Designing a minibinder against ribosomal protein bS6

The small ribosomal subunit protein bS6 from Alphaproteobacteria posed a problem of mixed chemistry. Its strands displayed aliphatic and aromatic side chains alongside glutamate and arginine, so a binder had to cover greasy surface without depriving charged groups of water or polar partners. All structures and outcomes here were computed, with each verdict resting on a predicted interface rather than a measured affinity.

The target sequence was: MPLYEHVFLARQDLSQSQVDALAATATEIVEANQGKVTKTETWGLRSLAYKIQKNRKAHFVLLNIEAPAGVVAELERQTSINEDIIRFLTVRVDELETGPSVMMRKNDRERSRRREREGE

The 81-residue starting binder was: PTNRLVFVFAEGGVSAKFSIHSLLELMADDDDLFAFLDIPNMSYDEGKKLVKKLAKKKNGKATFYVDEDGNRVIEFEVDDQ

Structure prediction before any mutation:
Amino acid sequence: MPLYEHVFLARQDLSQSQVDALAATATEIVEANQGKVTKTETWGLRSLAYKIQKNRKAHFVLLNIEAPAGVVAELERQTSINEDIIRFLTVRVDELETGPSVMMRKNDRERSRRREREGE
Amino acid sequence: PTNRLVFVFAEGGVSAKFSIHSLLELMADDDDLFAFLDIPNMSYDEGKKLVKKLAKKKNGKATFYVDEDGNRVIEFEVDDQ
Repeated sequence: MPLYEHVFLARQDLSQSQVDALAATATEIVEANQGKVTKTETWGLRSLAYKIQKNRKAHFVLLNIEAPAGVVAELERQTSINEDIIRFLTVRVDELETGPSVMMRKNDRERSRRREREGE
Repeated sequence: PTNRLVFVFAEGGVSAKFSIHSLLELMADDDDLFAFLDIPNMSYDEGKKLVKKLAKKKNGKATFYVDEDGNRVIEFEVDDQ
């Protein structure tokens, strides 16, 4: 089964609920067509090195995908016409990492620091 | 392996073999953490700069050559010490 990493960027003015809905829609496309999303990471609202469609920030989502290439092609087609998604990239990989990316570990460390400073 | 990047610069553009997960690990402390977004459209010179930067930071090795089809190739492999 082909393996992919898929990252999409959503416009900065969306709520987290709207971003979660975009991730769910992408997952539905994959899983309705004999694929599987094996990991979903939301990296949060992040600053961009340059403006993309007038956004200085974007919501980042990573999906790990096991699917036939035709399923990923359909995902990319639907992603490309979604007005809420300002950029995406899909990369075919030889293996998928099941553990959290550095982006998720950075988020966890930042939460721990905030709790220490605020006290409990 | 998650420690290897390969970029092949053909007439139609760049063909890249990399993992976003792995590239983020290599660039975790870099100001341009999301450089992977631009890899499909980068030039050979931009690719050399990226990989030379990674090689200095991570005890990795960058290799530059021309393949059998005449395409310029950049490889990077980190030595996991």

Each mutant was compared with the parent sequence, meaning the best design up to that point.

The first mutant was T2->Y + I20->N. Binder loop residue T2 had touched target E97, while I20, in helix 1, lay against target E5, V7 and V91 and hydrogen-bonded to E5 through its backbone. Predicted binding strength was lower than for the parent sequence. The binder shifted, Y2 found no lasting partner, and N20 only grazed target D94. Lost hydrophobic cover was a plausible cause, although the substitutions were not separated.

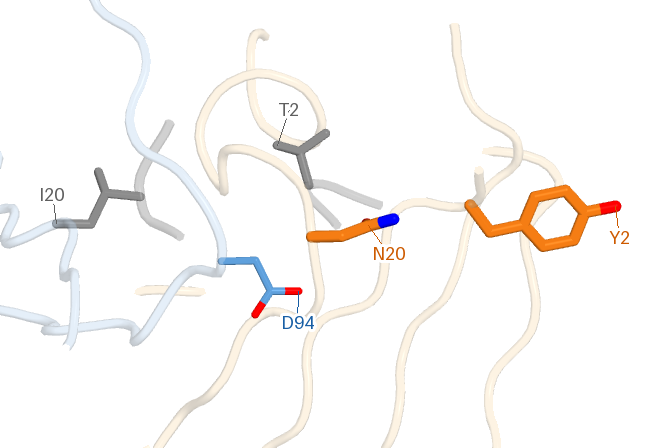
T2->Y + I20->N near target D94, with the old binder overlaid on the new pose, old side chains gray, new ones orange and target residues blue. Throughout, dashed lines are the polar contacts of just the one model drawn; some don't hold up in repeat predictions, and the text doesn't count them.

L33->F enlarged a helix 2 residue that had rested on target M103. The substitution was predicted to be unfavorable for binding. F33 reached target W43 and F60, but the binder moved and its F18 left target V91, suggesting that the ring fitted only at a cost elsewhere.

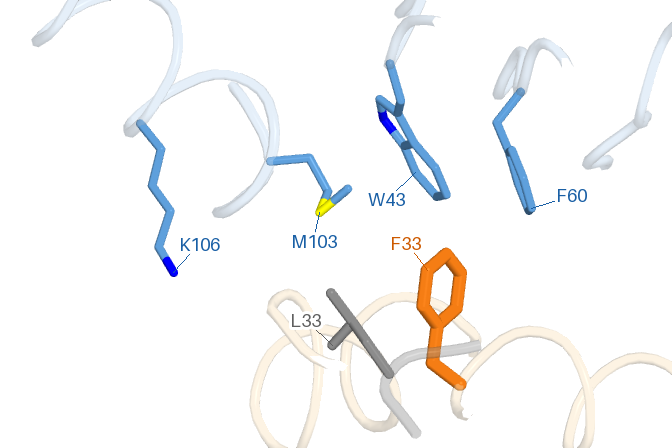
L33->F with target W43, F60 and M103.

H21->L + P40->A altered a helix 1 histidine beside target E97 and S101 and a loop proline against target L89. Together they greatly weakened modelled binding. The binder could not be placed reliably, so no contacts explained the loss or singled out either substitution.

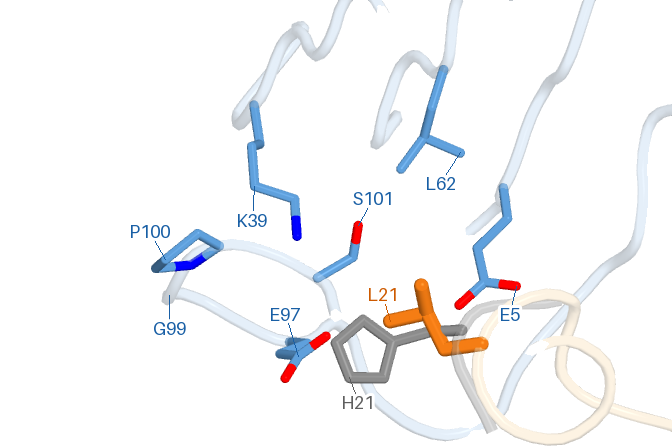
H21->L with target E5, E97 and S101.

D38->L replaced a helix 2 aspartate that had lain against target Y50, hydrogen-bonded to it, and formed a salt bridge with target R87. Computed binding strength fell far below that of the parent sequence. No dependable pose emerged, perhaps because leucine could supply neither polar interaction.

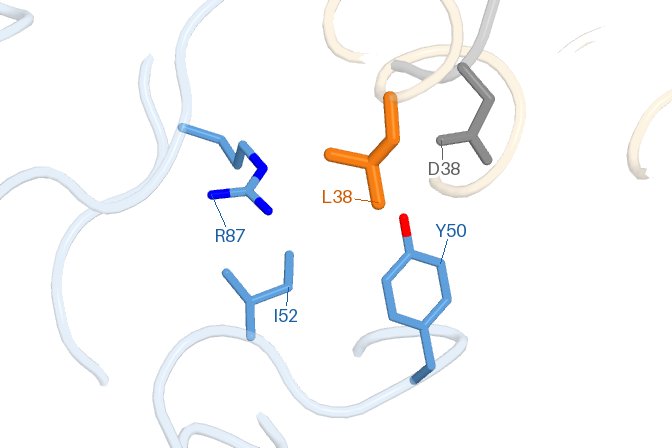
D38->L with target Y50, I52 and R87.

D38->Q offered the same partners, target Y50 and R87, a neutral amide. It was predicted to be highly unfavorable, and the pose was again uncertain. Since glutamine could still form hydrogen bonds, the two mutants suggested a need for aspartate's charge, its short reach, or both.

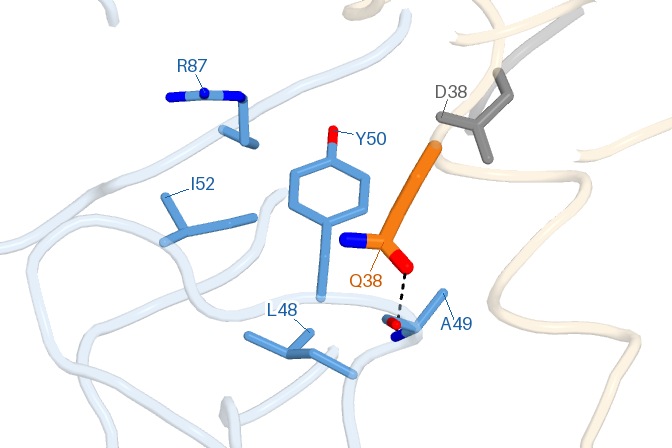
D38->Q with target Y50, I52 and R87.

F34->D removed a helix 2 ring that had nestled among target W43, R46, F60 and M103. This substitution weakened predicted binding. In a shifted pose, D34 met target L48, A49 and F60 and hydrogen-bonded to the A49 backbone. That bond probably failed to repay the cost of bringing a charge onto nonpolar surface.

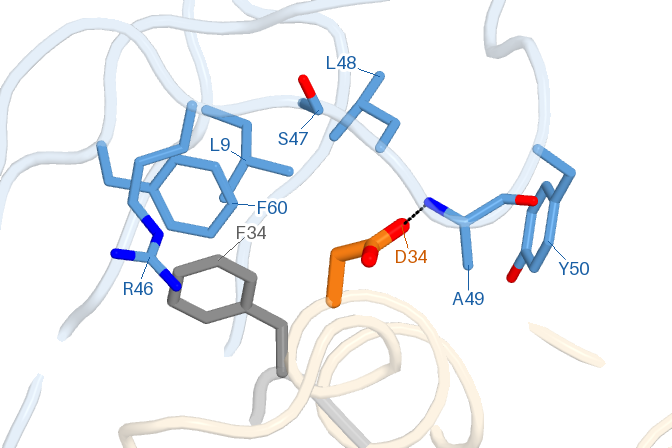
F34->D with target L48, A49 and F60.

E25->N + F34->R replaced the same ring along with a helix 1 glutamate that had paired with target R105. Expected binding strength was far lower than for the parent sequence. No trustworthy placement was found, and either the missing salt bridge or the exchange of ring for charge could have contributed.

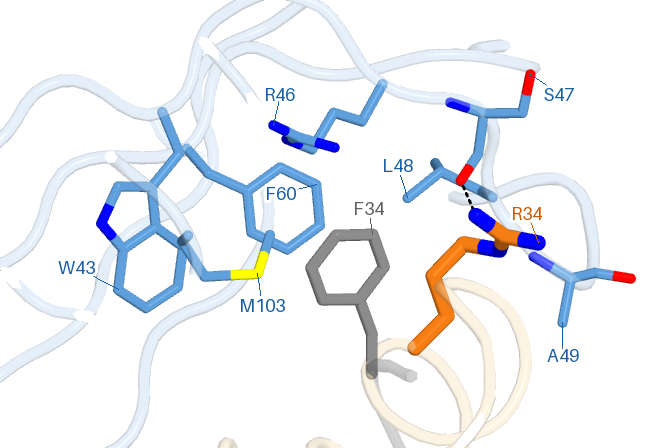
F34->R with target W43, R46, F60 and M103.

F34->E put a longer acid in place of the ring beside target W43 and F60. It was computed to be very unfavorable for binding. The binder shifted, and E34 touched the same target residues as D34 had, with the same backbone bond. Partial burial of charge may again have hurt, but these contacts did not explain the larger loss.

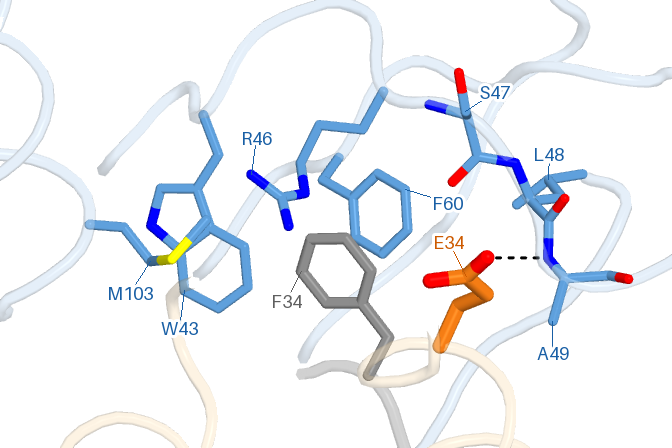
F34->E with target L48, A49 and F60.

K17->A trimmed a loop lysine that had formed a salt bridge with target D94. The change weakened modelled binding. A17 made no persistent contact and the binder moved, suggesting that the bridge had helped to steady the starting pose.

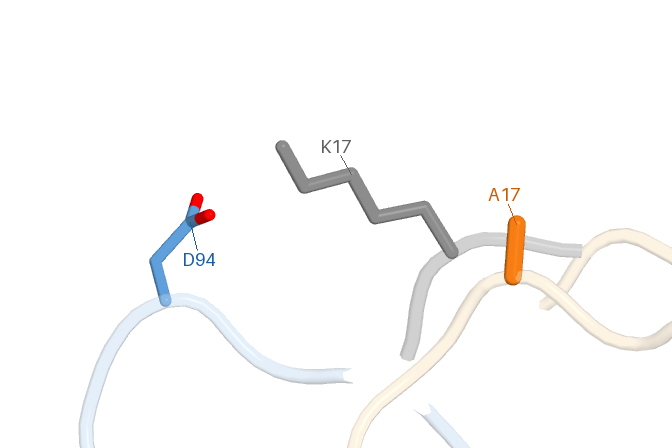
K17->A with target D94.

F36->L shrank a helix 2 side chain that had covered target V7, W43 and L89. Predicted binding strength dropped below that of the parent sequence. In the altered pose L36 had no stable partner, possibly because leucine was too small to span this patch.

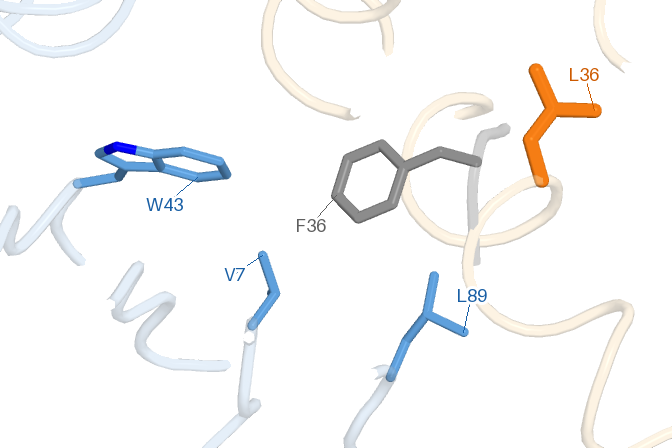
F36->L with target V7, W43 and L89.

S19->N + F36->M changed that ring together with a loop serine hydrogen-bonded to target E5. The pair was predicted to be unfavorable. The binder shifted, N19 leaned on target V93, and M36 held no steady contact. Methionine, like leucine, seemed a poor stand-in for the ring, though its share of the loss was unresolved.

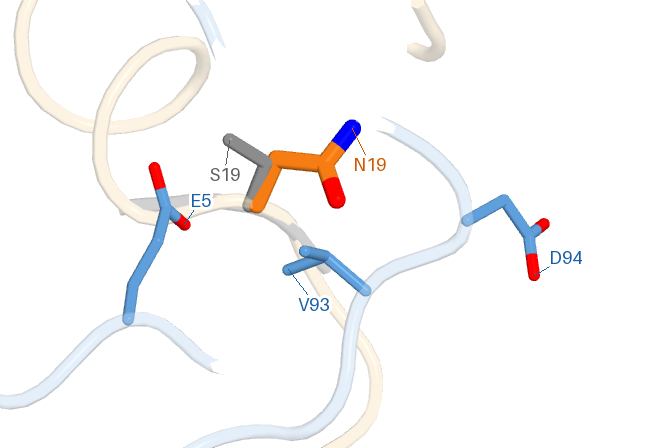
S19->N with target E5, V93 and D94.

S19->I exchanged the serine that had bonded to target E5 for a branched hydrocarbon. This sharply weakened computed binding. The binder moved, I19 merely brushed target R92 and D94, and binder E25 approached the like charge of target E97. Neither replacement for serine kept its bond to E5, so a small hydroxyl probably suited this position.

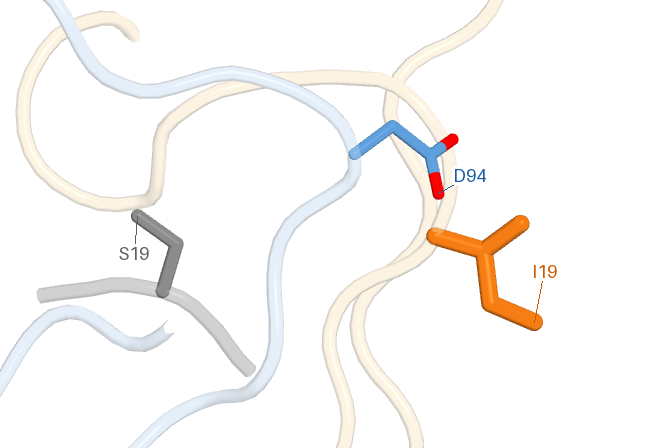
S19->I near target D94, with the old binder overlaid on the new pose.

D31->K reversed the charge of a helix 2 residue that had lacked any steady target contact. Predicted binding strength was higher, and this mutant became the parent sequence. K31 lay along the target's S47, L48 and A49, probably helped by its long aliphatic stem. The binder settled into a new pose in which its D30 paired with target R46, its L24 reached target M103, and its H21 backbone bonded to target E5. Binder T2, K17 and F18 gave up earlier contacts.

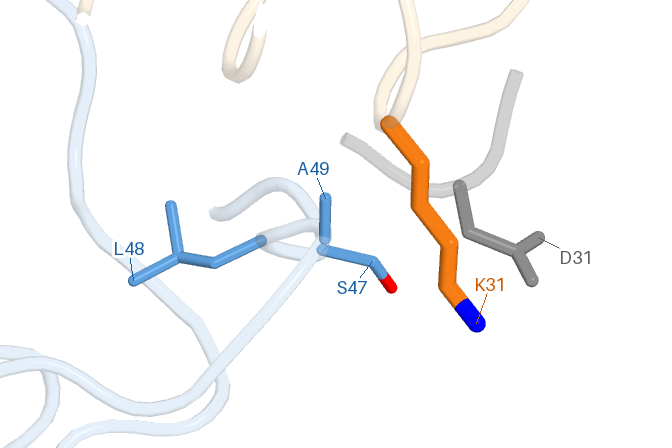
D31->K with target S47, L48 and A49, with the old binder overlaid on the new pose.

With K31 carried forward, L24->M + L33->M changed a helix 1 leucine resting on target W43 and M103 and a helix 2 leucine skimming target W43, F60 and M103. The pair was predicted to be roughly neutral for binding and was not retained. M24 kept the same partners, and M33 met target M103. A shift restored binder K17's salt bridge but broke that of D30, so gains and losses may have cancelled.

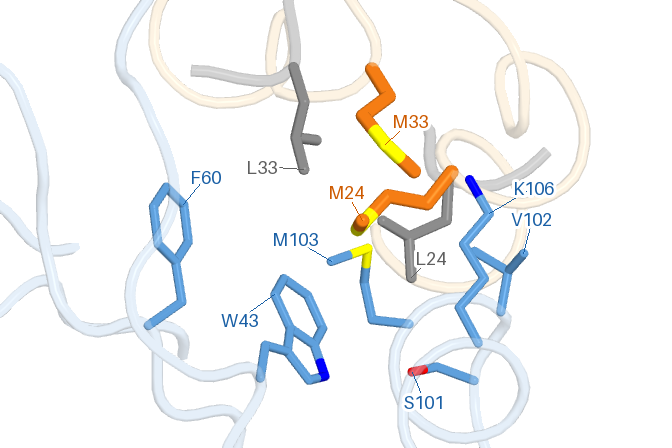
L24->M + L33->M with target W43, F60 and M103.

F34->E + P40->F replaced the ring, now seated among target L9, L48, A49, Y50 and I52, and a proline that only grazed target L89. These substitutions greatly weakened predicted binding, leaving no reliable pose. The result agreed with the earlier charged replacements at position 34, although F40 might also have contributed.

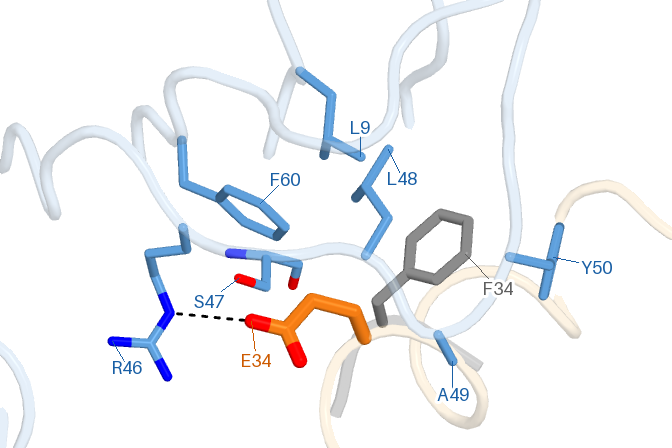
F34->E with target L9, L48, A49 and Y50.

F34->Q put an uncharged amide into that same largely nonpolar site. Modelled binding strength was far lower than for the parent sequence. Q34 touched target L48, Y50, I52 and F60 and hydrogen-bonded to Y50 and the A49 backbone, but did not reach L9. In this background, the new bonds apparently could not make up for the ring.

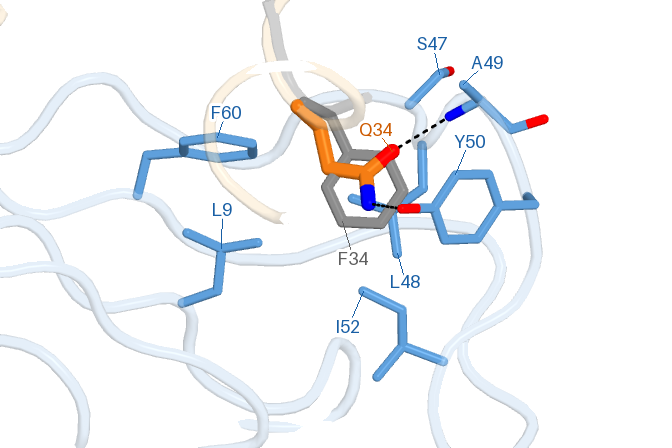
F34->Q with target L9, A49, Y50 and F60.

A16->P + F34->Q combined that replacement of the ring with a proline in strand 2, where alanine had made only glancing contact with target V91. The pair was predicted to be highly favorable for binding, and both substitutions joined K31 in the parent sequence. P16 rested on target L89 and V91, while Q34 again bonded to target A49 and Y50. Comparison with F34->Q alone showed that proline made the difference, perhaps by covering hydrophobic surface and restricting the backbone. Proline was never tried with F34, so whether glutamine added anything remained unknown.

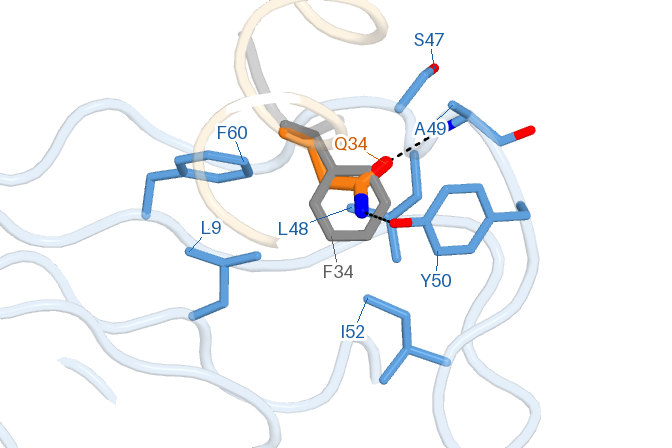
F34->Q in the A16->P + F34->Q mutant, with target L48, A49, Y50 and F60.

L24->N + K31->V replaced the leucine on target W43 and M103 and the lysine along target S47, L48 and A49. Together they severely weakened computed binding. N24 met target W43 and S101, V31 retained only A49, and a shift pulled binder I20 away from target E5 and V7. Both added polarity and shorter reach were plausible causes.

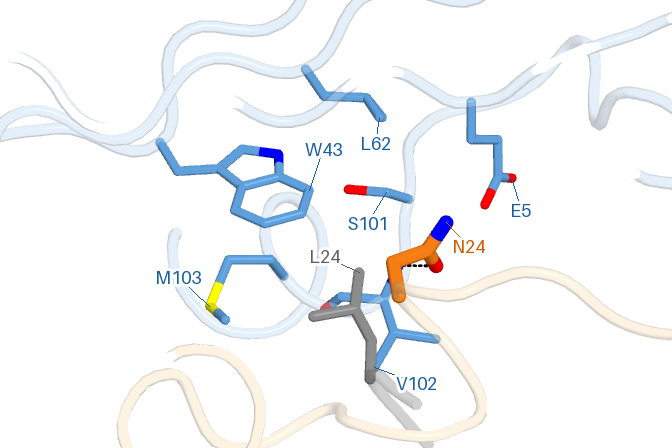
L24->N with target W43, S101 and M103.

The best design overall carried A16->P + D31->K + F34->Q. Its interface was modelled with confidence, and its predicted binding was far better than that of the starting binder.

Its sequence was: PTNRLVFVFAEGGVSPKFSIHSLLELMADDKDLQAFLDIPNMSYDEGKKLVKKLAKKKNGKATFYVDEDGNRVIEFEVDDQ

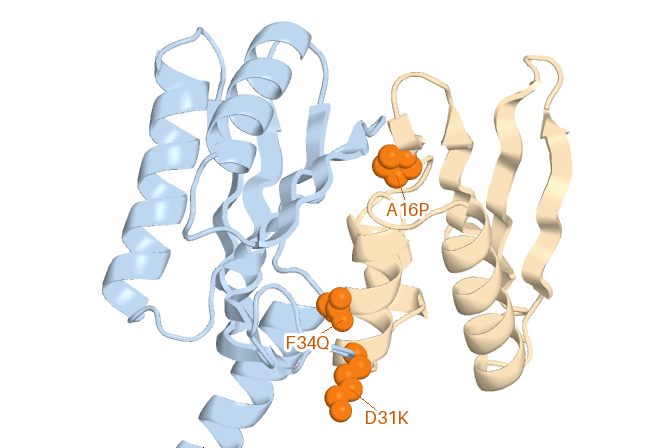
The final complex, with the target pale blue, the binder pale orange, and the side chains changed by A16->P + D31->K + F34->Q as orange spheres.

The predictions favored a binder that covered the target's nonpolar patches, with proline at 16 on target L89 and V91, isoleucine at 20 on V7 and V91, and leucine or methionine at 24 on W43 and M103. Around these they favored well-placed polar residues: aspartate at 38 for target Y50 and R87, a long lysine at 31 along target S47 to A49, and a small serine at 19, with binder D30 also pairing with target R46 in the best model. Position 34 called for an uncharged side chain, either phenylalanine or, in the company of P16, glutamine. The predictions argued against a charge at 34, leucine or glutamine at 38, an aromatic ring at 33, and, at least in the starting pose, removal of the lysine at 17 or the ring at 36.